The binder covers a helical surface of a MarR family transcriptional regulator from Pseudomonadota, where hydrophobic side chains lie among charged ones. It is a 71-residue minibinder that meets this surface with its first and third helices and nearby loops. Every structure and outcome here is a computer prediction, not a laboratory measurement.

Target sequence: MARSPTSKTAQPTSARTSAPAGVSLSAAEAQVESLLRNFRLEEVPSHLLRRAHFKAEEIFAATFAGEGVTPRQKAALVLLYQEPGLSQNSLAERLAMDRNTVAEMVRRMHGGGLIERRPSPTDARAYQLYVAPAGLELLCRVMPRDVVVEDQLLARLPEEYRGLFVKCLRMIAESGNETEASKPD

Starting binder: MAELTEEERAKRRRQLAVAFKYQRIVARLAYDPDLSPEEVEALKQELEDVLEANPNGPLFRRRYRRLVRRS

Folding the sequences together gives this model.
């Protein structure tokens, strides 16, 4: 029996699917290029939320200059004051932060004397977290003034929009489960 | 870090309780669009009571003035 040829051939149909510019791909590429040419990142709502978040962090830093505390560190102290002994993983869940970022934050807060750590009785590699005396003092200095950050963030809005804006943010952040249930009126 | 005495810890807890109450009232007045006029007046009275009971804080009184002007 004669053997089949050993030469390889590129199929025209394969070239059409692998070619950088097929007829249908060229039309789709032209449409995408047109959309991207008119794309304005500064008008995208999710990007605007990112920009607004960083503005809030800037205002916080200016408001509490000299305290050396970040919004995330303050939130952590509040949670640990209210629920002493939270694990690092539980803290990450409550703050909606990734585990590695929380671990770094906890190390800095512990090194700065804001929190205390105790070995977990159920996991030798975990800590239970507590507010230290310096952390309690920090909360006493910061919490009376905390509303200033939100007030300055929203100052660019007409007053009649501010409540509605906050309501809309809550609806987005908690969508699908709680805003409808927690506001019966 | 020096340990706080029992009295000092109690004072700190009272200070925080006041700060949390203040923050809650101010946040509701500033950001809750669904408050009735009666709830607004009740919250304004509650805020006044907090400020009167805590005269140490000129920062509290400054924020109060801004809230009154806005509402």
């Amino acid at each position: 029996m004669a053997r089949s040829p050993t030469s390889k051939t590129a199929q025209p149909t394969s070239a059409r699917t692998s070619a950088p510019a097929g007829v249908s791909l060229s039309a789709a590429e032209a449409q995408v290029e047109s959309l991207l040419r008119n794309f304005r990142l500064e008008e995208v709502p999710s990007h605007l939320l990112r920009r607004a978040h960083f503005k809030a962090e800037e205002i916080f830093a200016a408001t509490f200059a000299g305290e050396g505390v970040t919004p995330r560190q303050k939130a952590a102290l509040v949670l640990l004051y209210q629920e002493p002994g939270l694990s690092q993983n539980s803290l990450a869940e409550r703050l909606a932060m990734d585990r590695n970022t929380v671990a770094e934050m906890v190390r800095r807060m512990h090194g700065g004397g804001l929190i205390e750590r105790r070995p977990s009785p159920t996991d030798a590699r975990a800590y239970q977290l507590y507010v230290a005396p310096a952390g309690l003092e920090l909360l006493c200095r910061v919490m009376p003034r905390d509303v200033v950050v939100e007030d300055q963030l929203l100052a660019r809005l007409p007053e009649e929009y501010r409540g509605l804006f906050v309501k809309c943010l809550r609806m987005i952040a908690e969508s699908g489960n709680e805003t409808e249930a927690s506001k019966p009126d | 870090m020096a340990e706080l005495t029992e009295e000092e810890r109690a004072k700190r807890r009272r200070q925080l309780a006041v700060a949390f109450k203040y923050q809650r009232i101010v946040a509701r007045l500033a950001y809750d669009p669904d408050l009735s006029p009666e709830e607004v007046e009740a919250l304004k009275q509650e805020l006044e009571d907090v400020l009167e009971a805590n005269p140490n804080g000129p920062l509290f009184r400054r924020r109060y003035r801004r809230l009154v002007r806005r509402s």

Substitutions are always in the binder. Each mutant is built from, and compared with, the best design so far, initially the starting one.

## Mutant 1: positions 13 and 31

Does R13W/Y31N make the binder stickier?

Result: No, it is predicted to be less sticky. In helix 1, R13 originally rests against target Y81, and Y31 against target L154 and V166. The mutant cannot be placed reliably, so its contacts are unknown. Small, polar asparagine may cover that hydrophobic patch poorly, but either substitution could be responsible.

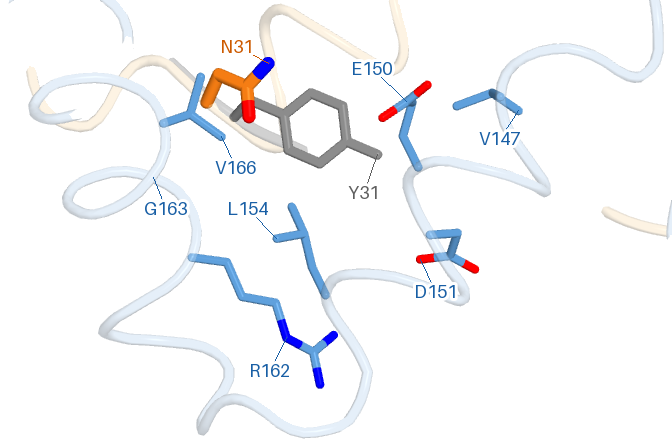
Y31N, laid onto the earlier pose near target L154 and V166, with the old side chain gray, the new one orange and target residues blue. Each close-up shows one of several predicted models, with close polar atoms joined by dashes; only those that persist from model to model count as bonds in the text.

## Mutant 2: positions 16 and 63

Would you keep L16Q/R63A or drop it?

Result: Drop it; predicted binding suffers. L16, in helix 1, nestles among target Y81, L136, L139, C140 and M143, while R63, in helix 3, lies against target V147 and V148. No dependable pose emerges. Glutamine brings a polar amide to a greasy site and alanine shortens the reach, so both are plausible culprits.

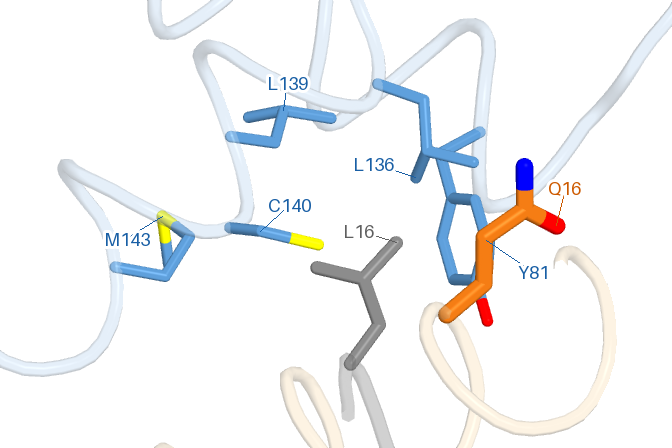
L16Q beside target Y81, L139 and M143.

## Mutant 3: position 2

Where does A2I stand against the best design so far?

Result: Ahead in predicted binding, so it is carried forward. Alanine in this N-terminal loop has no consistent contact, whereas isoleucine reaches target P133 and A134. The larger side chain probably helps by covering this nonpolar edge.

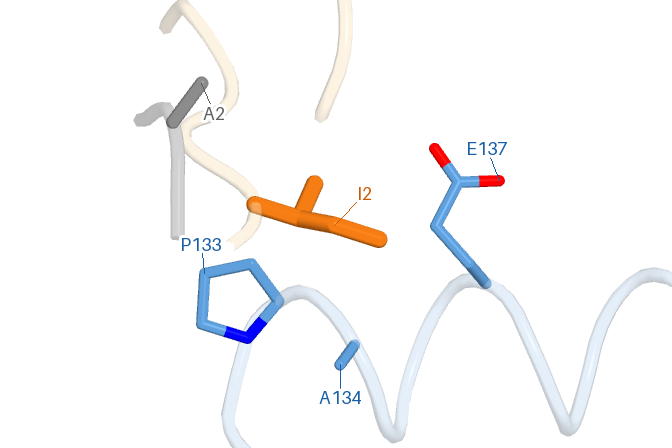
A2I near target P133 and A134.

## Mutant 4: positions 31 and 60

With Y31H/F60Y, which way would binding move?

Result: Downward, the prediction says. Y31 now touches target L154, R162 and V166 and hydrogen-bonds to target D151; F60, in helix 3, meets target P144. The mutant's placement is uncertain. Histidine may be too short and polar to replace tyrosine, or the hydroxyl added at position 60 may fit badly.

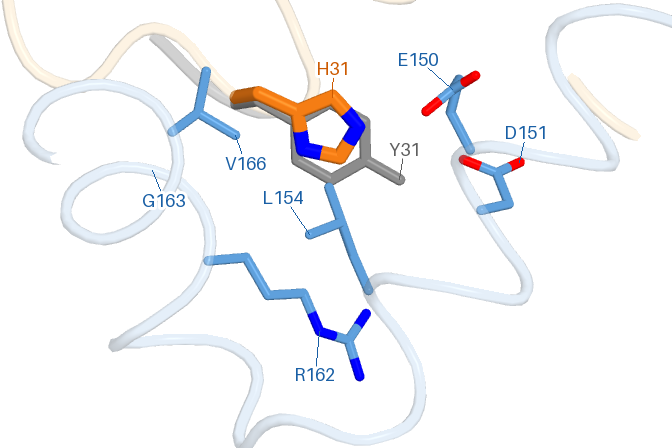
Y31H near target D151, L154 and V166.

## Mutant 5: positions 13 and 33

Does R13F/P33L help, hurt or make no difference?

Result: It hurts predicted binding greatly. R13 lies against target Y81, and the loop residue P33 against target G163 and K167. Phenylalanine removes a charge and leucine frees the loop backbone, but without a trustworthy pose the damage cannot be traced to either.

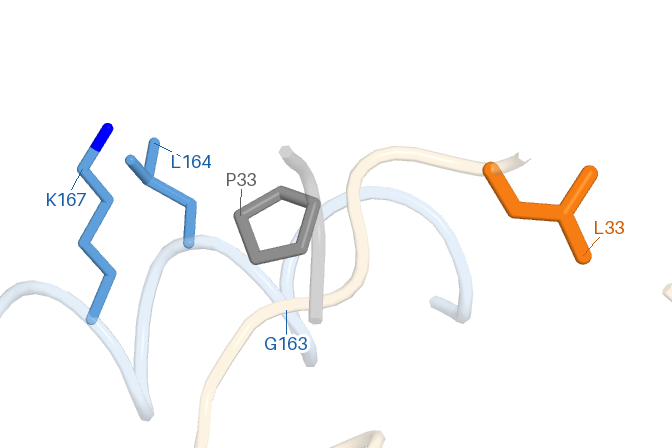
P33L, laid onto the earlier pose, near target G163 and K167.

## Mutant 6: positions 15 and 16

Does Q15L/L16E favour or disfavour binding?

Result: It strongly disfavours predicted binding. Q15 only grazes target C140, while L16 occupies the hydrophobic site around target Y81, L139 and M143. No clear binding arrangement survives. Burying glutamate's charge there is the likelier problem, although Q15L is not tested separately.

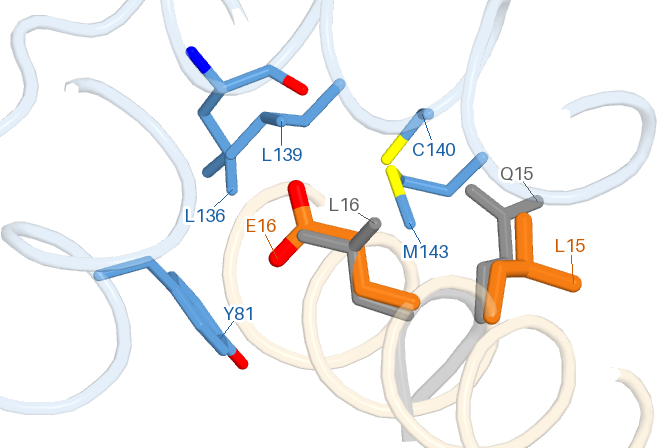
Q15L/L16E, laid onto the earlier pose, near target Y81, C140 and M143.

## Mutant 7: positions 9 and 59

Is the binder stickier with R9K/L59E?

Result: No, it is predicted to be about equally sticky, and is not adopted. In helix 1, R9 skims target P133 and L136; lysine skims only L136. In helix 3, glutamate gives up L59's contact with target R145, and R63 loses target V147 and its salt bridge to D151. These contacts appear dispensable here.

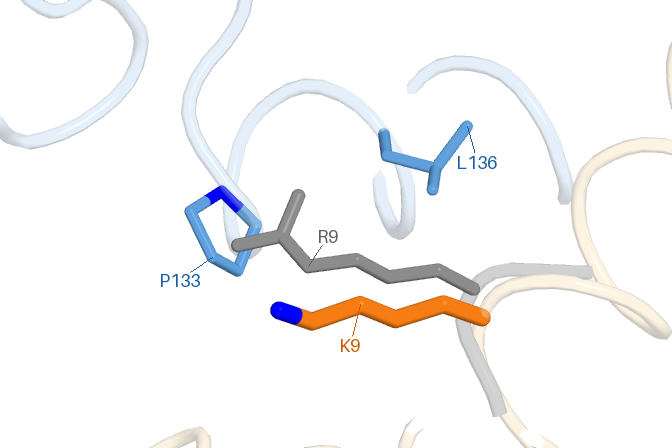
R9K near target P133 and L136.

## Mutant 8: positions 13 and 31

Should R13Y/Y31Q be kept or dropped?

Result: Dropped; modelled binding weakens. R13's contact with target Y81 and Y31's hold around target L154 and V166 give way to an uncertain pose. Glutamine can hydrogen-bond but lacks a broad ring, which may matter, though the simultaneous loss of R13 clouds the explanation.

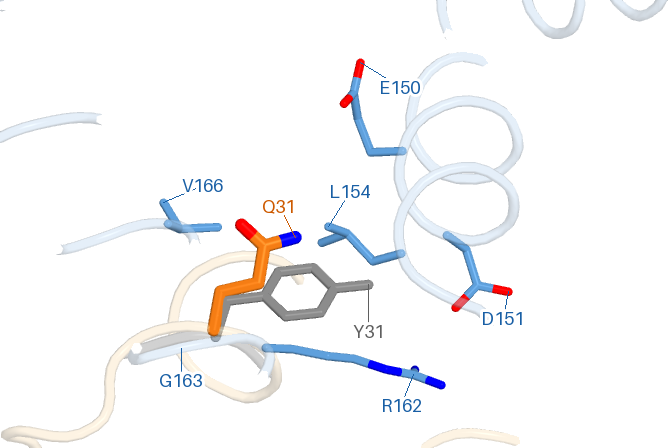
Y31Q near target D151, L154 and V166.

## Mutant 9: positions 4 and 31

How does L4F/Y31D compare with the best design so far?

Result: It falls far behind in predicted binding. L4, in the N-terminal loop, touches target P133, and Y31 hydrogen-bonds to target D151. The mutant has no reliable placement. Aspartate would remove the ring and put negative charge near D151, a plausible penalty, though the bulkier F4 may contribute.

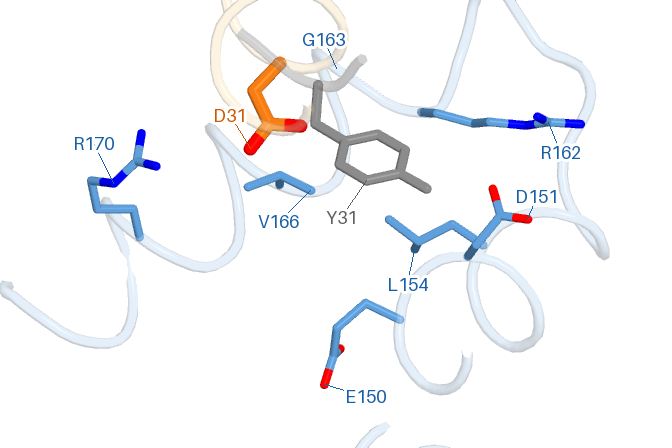
Y31D, laid onto the earlier pose, near target E150, D151 and L154.

## Mutant 10: position 2

If the binder acquires I2Y, where does binding go?

Result: Probably nowhere; the prediction stays flat, and I2 remains. Tyrosine preserves the contacts with target P133 and A134 and adds a hydrogen bond to target E137. At an exposed edge, that bond may merely replace one with water.

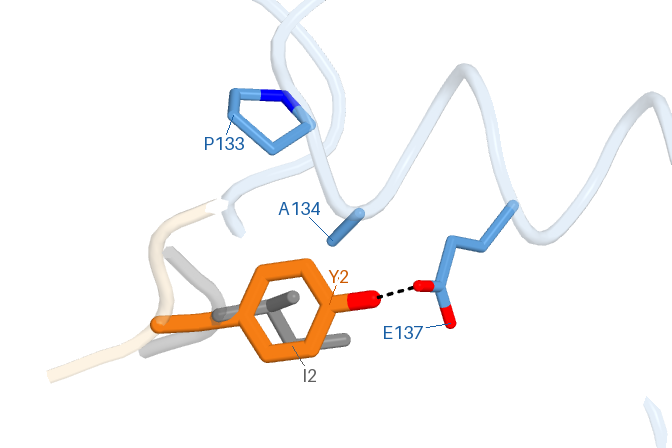
I2Y near target P133, A134 and E137.

## Mutant 11: positions 33 and 52

Is P33I/E52A helpful, harmful or neutral?

Result: Helpful to predicted binding, and both substitutions are carried forward. Isoleucine retains proline's contacts with target G163 and K167 and adds L164. Position 52, in helix 2, has no regular contact before or after. Elsewhere, binder D34 settles against target K167, P58 meets target P144, and F60 shifts from P144 to R145. Extra hydrophobic coverage may explain the gain, but E52A is not excluded, and the similar leucine fared badly alongside R13F.

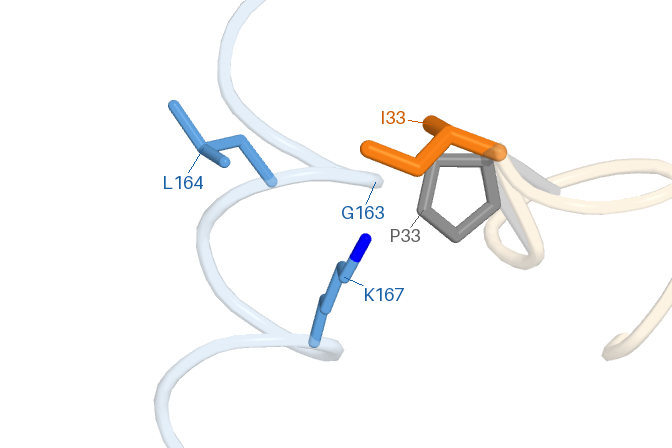
P33I near target G163, L164 and K167.

## Mutant 12: position 16

Is L16M favourable or unfavourable for binding?

Result: Unfavourable, as modelled. Methionine touches target Y81, L139, C140 and M143 just as leucine does, yet binder L4, P58 and R63 lose contacts with target E137, P144 and D151, respectively. Since even a hydrophobic replacement falls short, leucine's branched shape seems to matter.

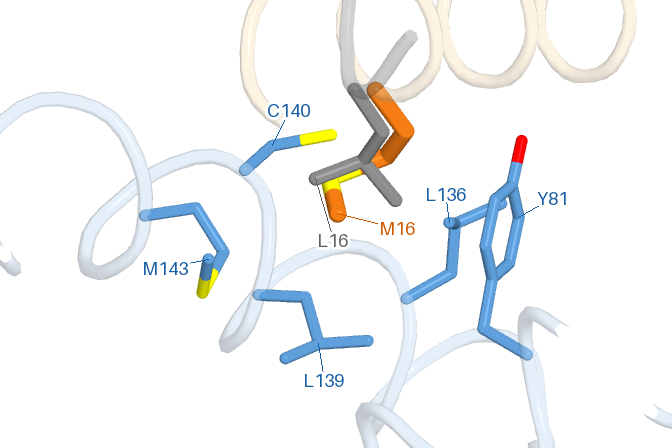
L16M among target Y81, L139, C140 and M143.

## Mutant 13: positions 2 and 15

Does I2L/Q15T make the binder stickier?

Result: No, predicted stickiness is about the same, so neither is retained. Leucine loses I2's current contacts with target A134 and E137, while threonine sits more firmly than glutamine against target C140. Binder L4 and R12 also pull back from E137, and D34 from target K167. The changes may offset each other, or these edge contacts may now matter little.

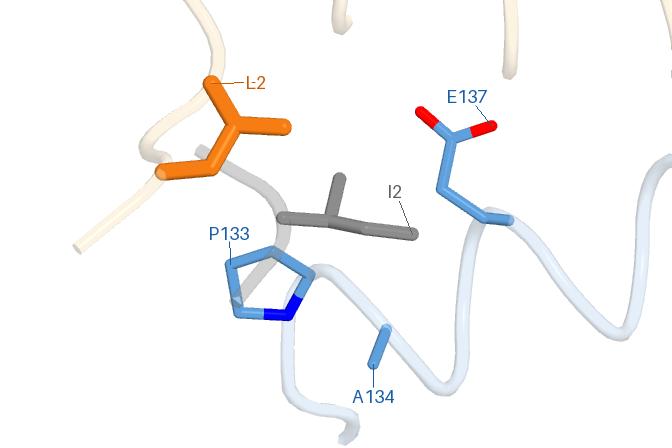
I2L near target P133, A134 and E137.

## Mutant 14: positions 27 and 63

Would you keep or drop A27I/R63F?

Result: Keep both; predicted binding improves. In helix 1, isoleucine reaches target V147 and E150, where alanine made no lasting contact. Phenylalanine keeps R63's contact with target V147 and D151 but forfeits the salt bridge. Binder V26 also joins V147, and L59 and F60 regain target R145 and P144, while Y31's hydrogen bond disappears. A hydrophobic cluster around V147 seemingly outweighs the polar losses, though neither substitution can take sole credit.

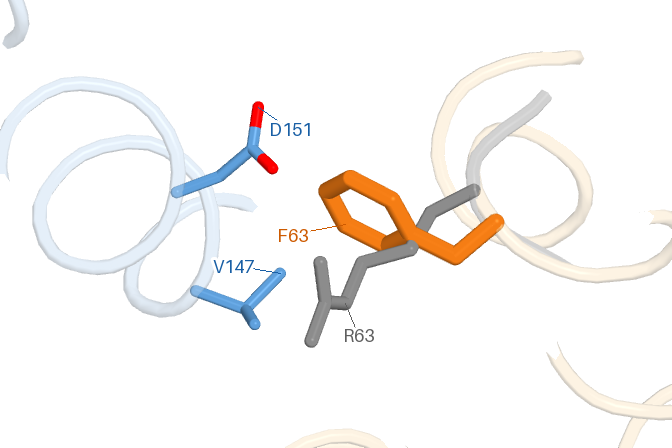
R63F beside target V147 and D151.

## Mutant 15: positions 4 and 66

Where does L4I/R66I stand relative to the best design so far?

Result: Behind it in predicted binding. I4 only brushes target P133 and E137, whereas leucine sat firmly against P133. In helix 3, R66 forms a salt bridge with target D151, despite lying near the like-charged target R162; isoleucine makes no stable contact. Either loss could explain the decline.

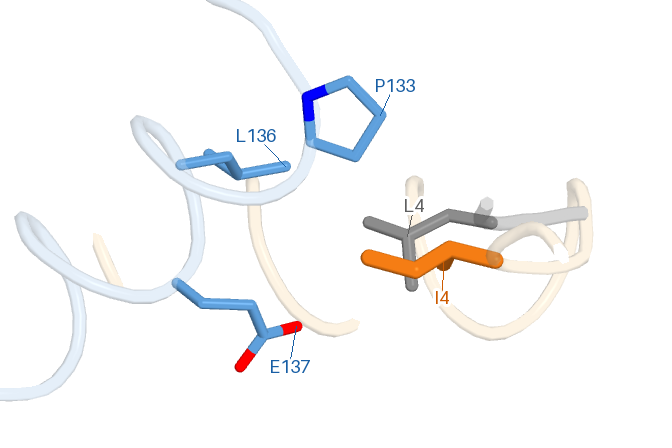
L4I near target P133 and E137.

## Mutant 16: positions 12 and 20

Which direction would R12I/F20W move binding?

Result: Sharply downward, according to the prediction. In helix 1, I12 keeps target L136 and C140 but loses R12's salt bridge to E137. Tryptophan keeps F20's contacts with target V78 and M143 but trades Y81 for Q82. Binder R13 also leaves Y81, and helix 3 contacts rearrange. An oversized ring, the missing charge pair, or both may be responsible.

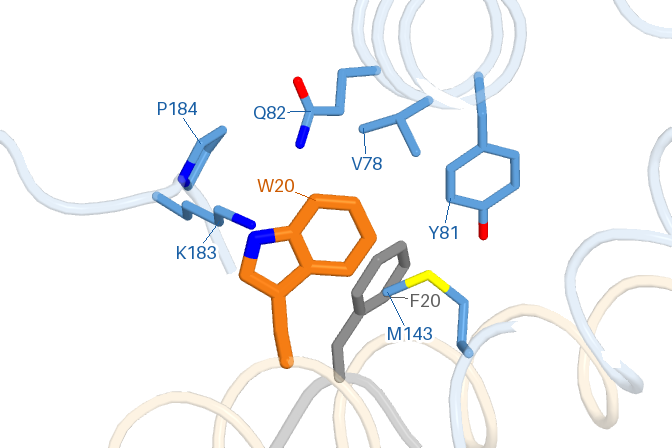
F20W near target V78, Y81, Q82 and M143.

## Mutant 17: positions 11 and 57

Does K11E/G57Q help, hurt or leave binding unchanged?

Result: It helps predicted binding, and both are carried forward. Position 11, in helix 1, has no persistent contact either way, and Q57, in a loop, merely grazes target P144, which glycine did not. Binder F20 gains target Q82 and F63 gains V148, while L16 loses C140 and R62 its salt bridge to D151. These contacts do not clearly explain the improvement.

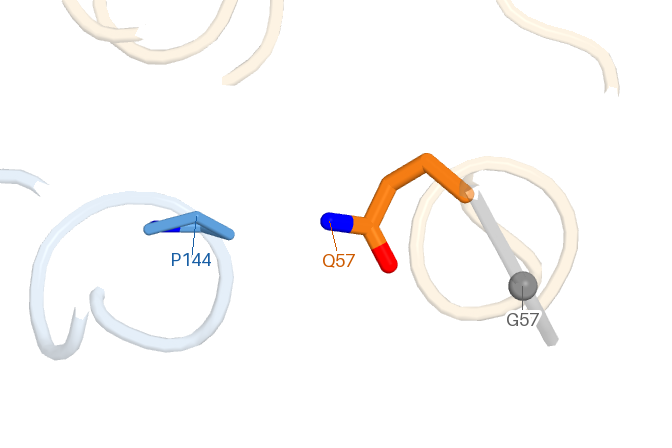
G57Q near target P144.

## Mutant 18: positions 9 and 23

Does R9F/Q23H favour or disfavour binding?

Result: Neither, as predicted, so it is not adopted. F9 presses against target L136, which arginine only skimmed. In helix 1, Q23 lightly touches target D146, whereas histidine hydrogen-bonds to it and also contacts V147. Added contacts evidently need not improve the prediction.

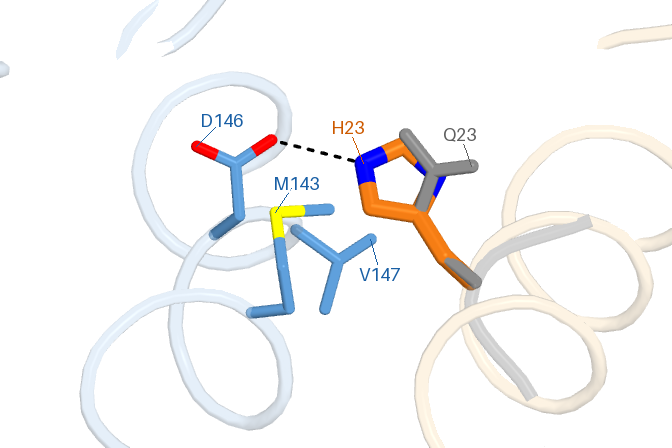
Q23H near target D146 and V147.

## What this target wants

The best design overall is mutant 17, carrying A2I/K11E/A27I/P33I/E52A/G57Q/R63F. Its interface is modelled with confidence, and its predicted binding is far better than the starting design's.

Final binder: MIELTEEERAERRRQLAVAFKYQRIVIRLAYDIDLSPEEVEALKQELEDVLAANPNQPLFRRFYRRLVRRS

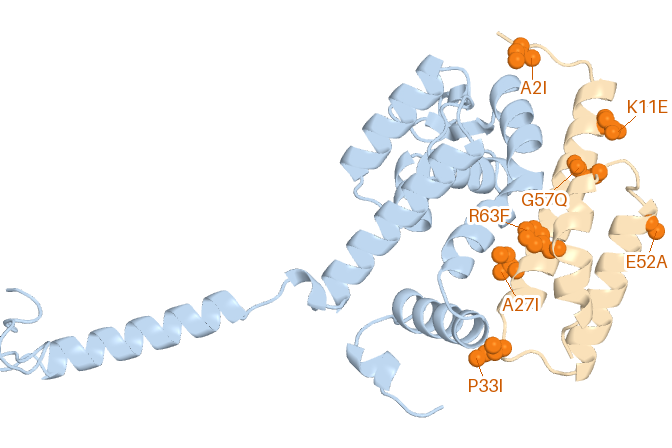
The whole final complex, with the target pale blue, the binder pale orange and side chains that differ from the start as orange spheres.

The predictions favour a hydrophobic strip along binder helix 1: leucine at 16 against target Y81, L139 and M143, phenylalanine at 20 against target V78, Y81 and M143, and tyrosine at 31 over target L154 and V166. They also favour bulky nonpolar side chains at 27 and 63 around target V147, isoleucine at 33 beside target L164, and isoleucine or tyrosine at 2 near target P133.

Around that strip, the favoured design keeps binder R12, D34 and R66 paired with target E137, K167 and D151, respectively, and R13 against target Y81.

The predictions argue against polar residues or methionine at 16. With less certainty, because the substitutions came in pairs, they also discourage smaller polar or acidic residues at 31, aromatics at 13, tryptophan at 20, and replacing L4, R12 or R66. Extra hydrogen bonds at the margins bring no evident predicted gain.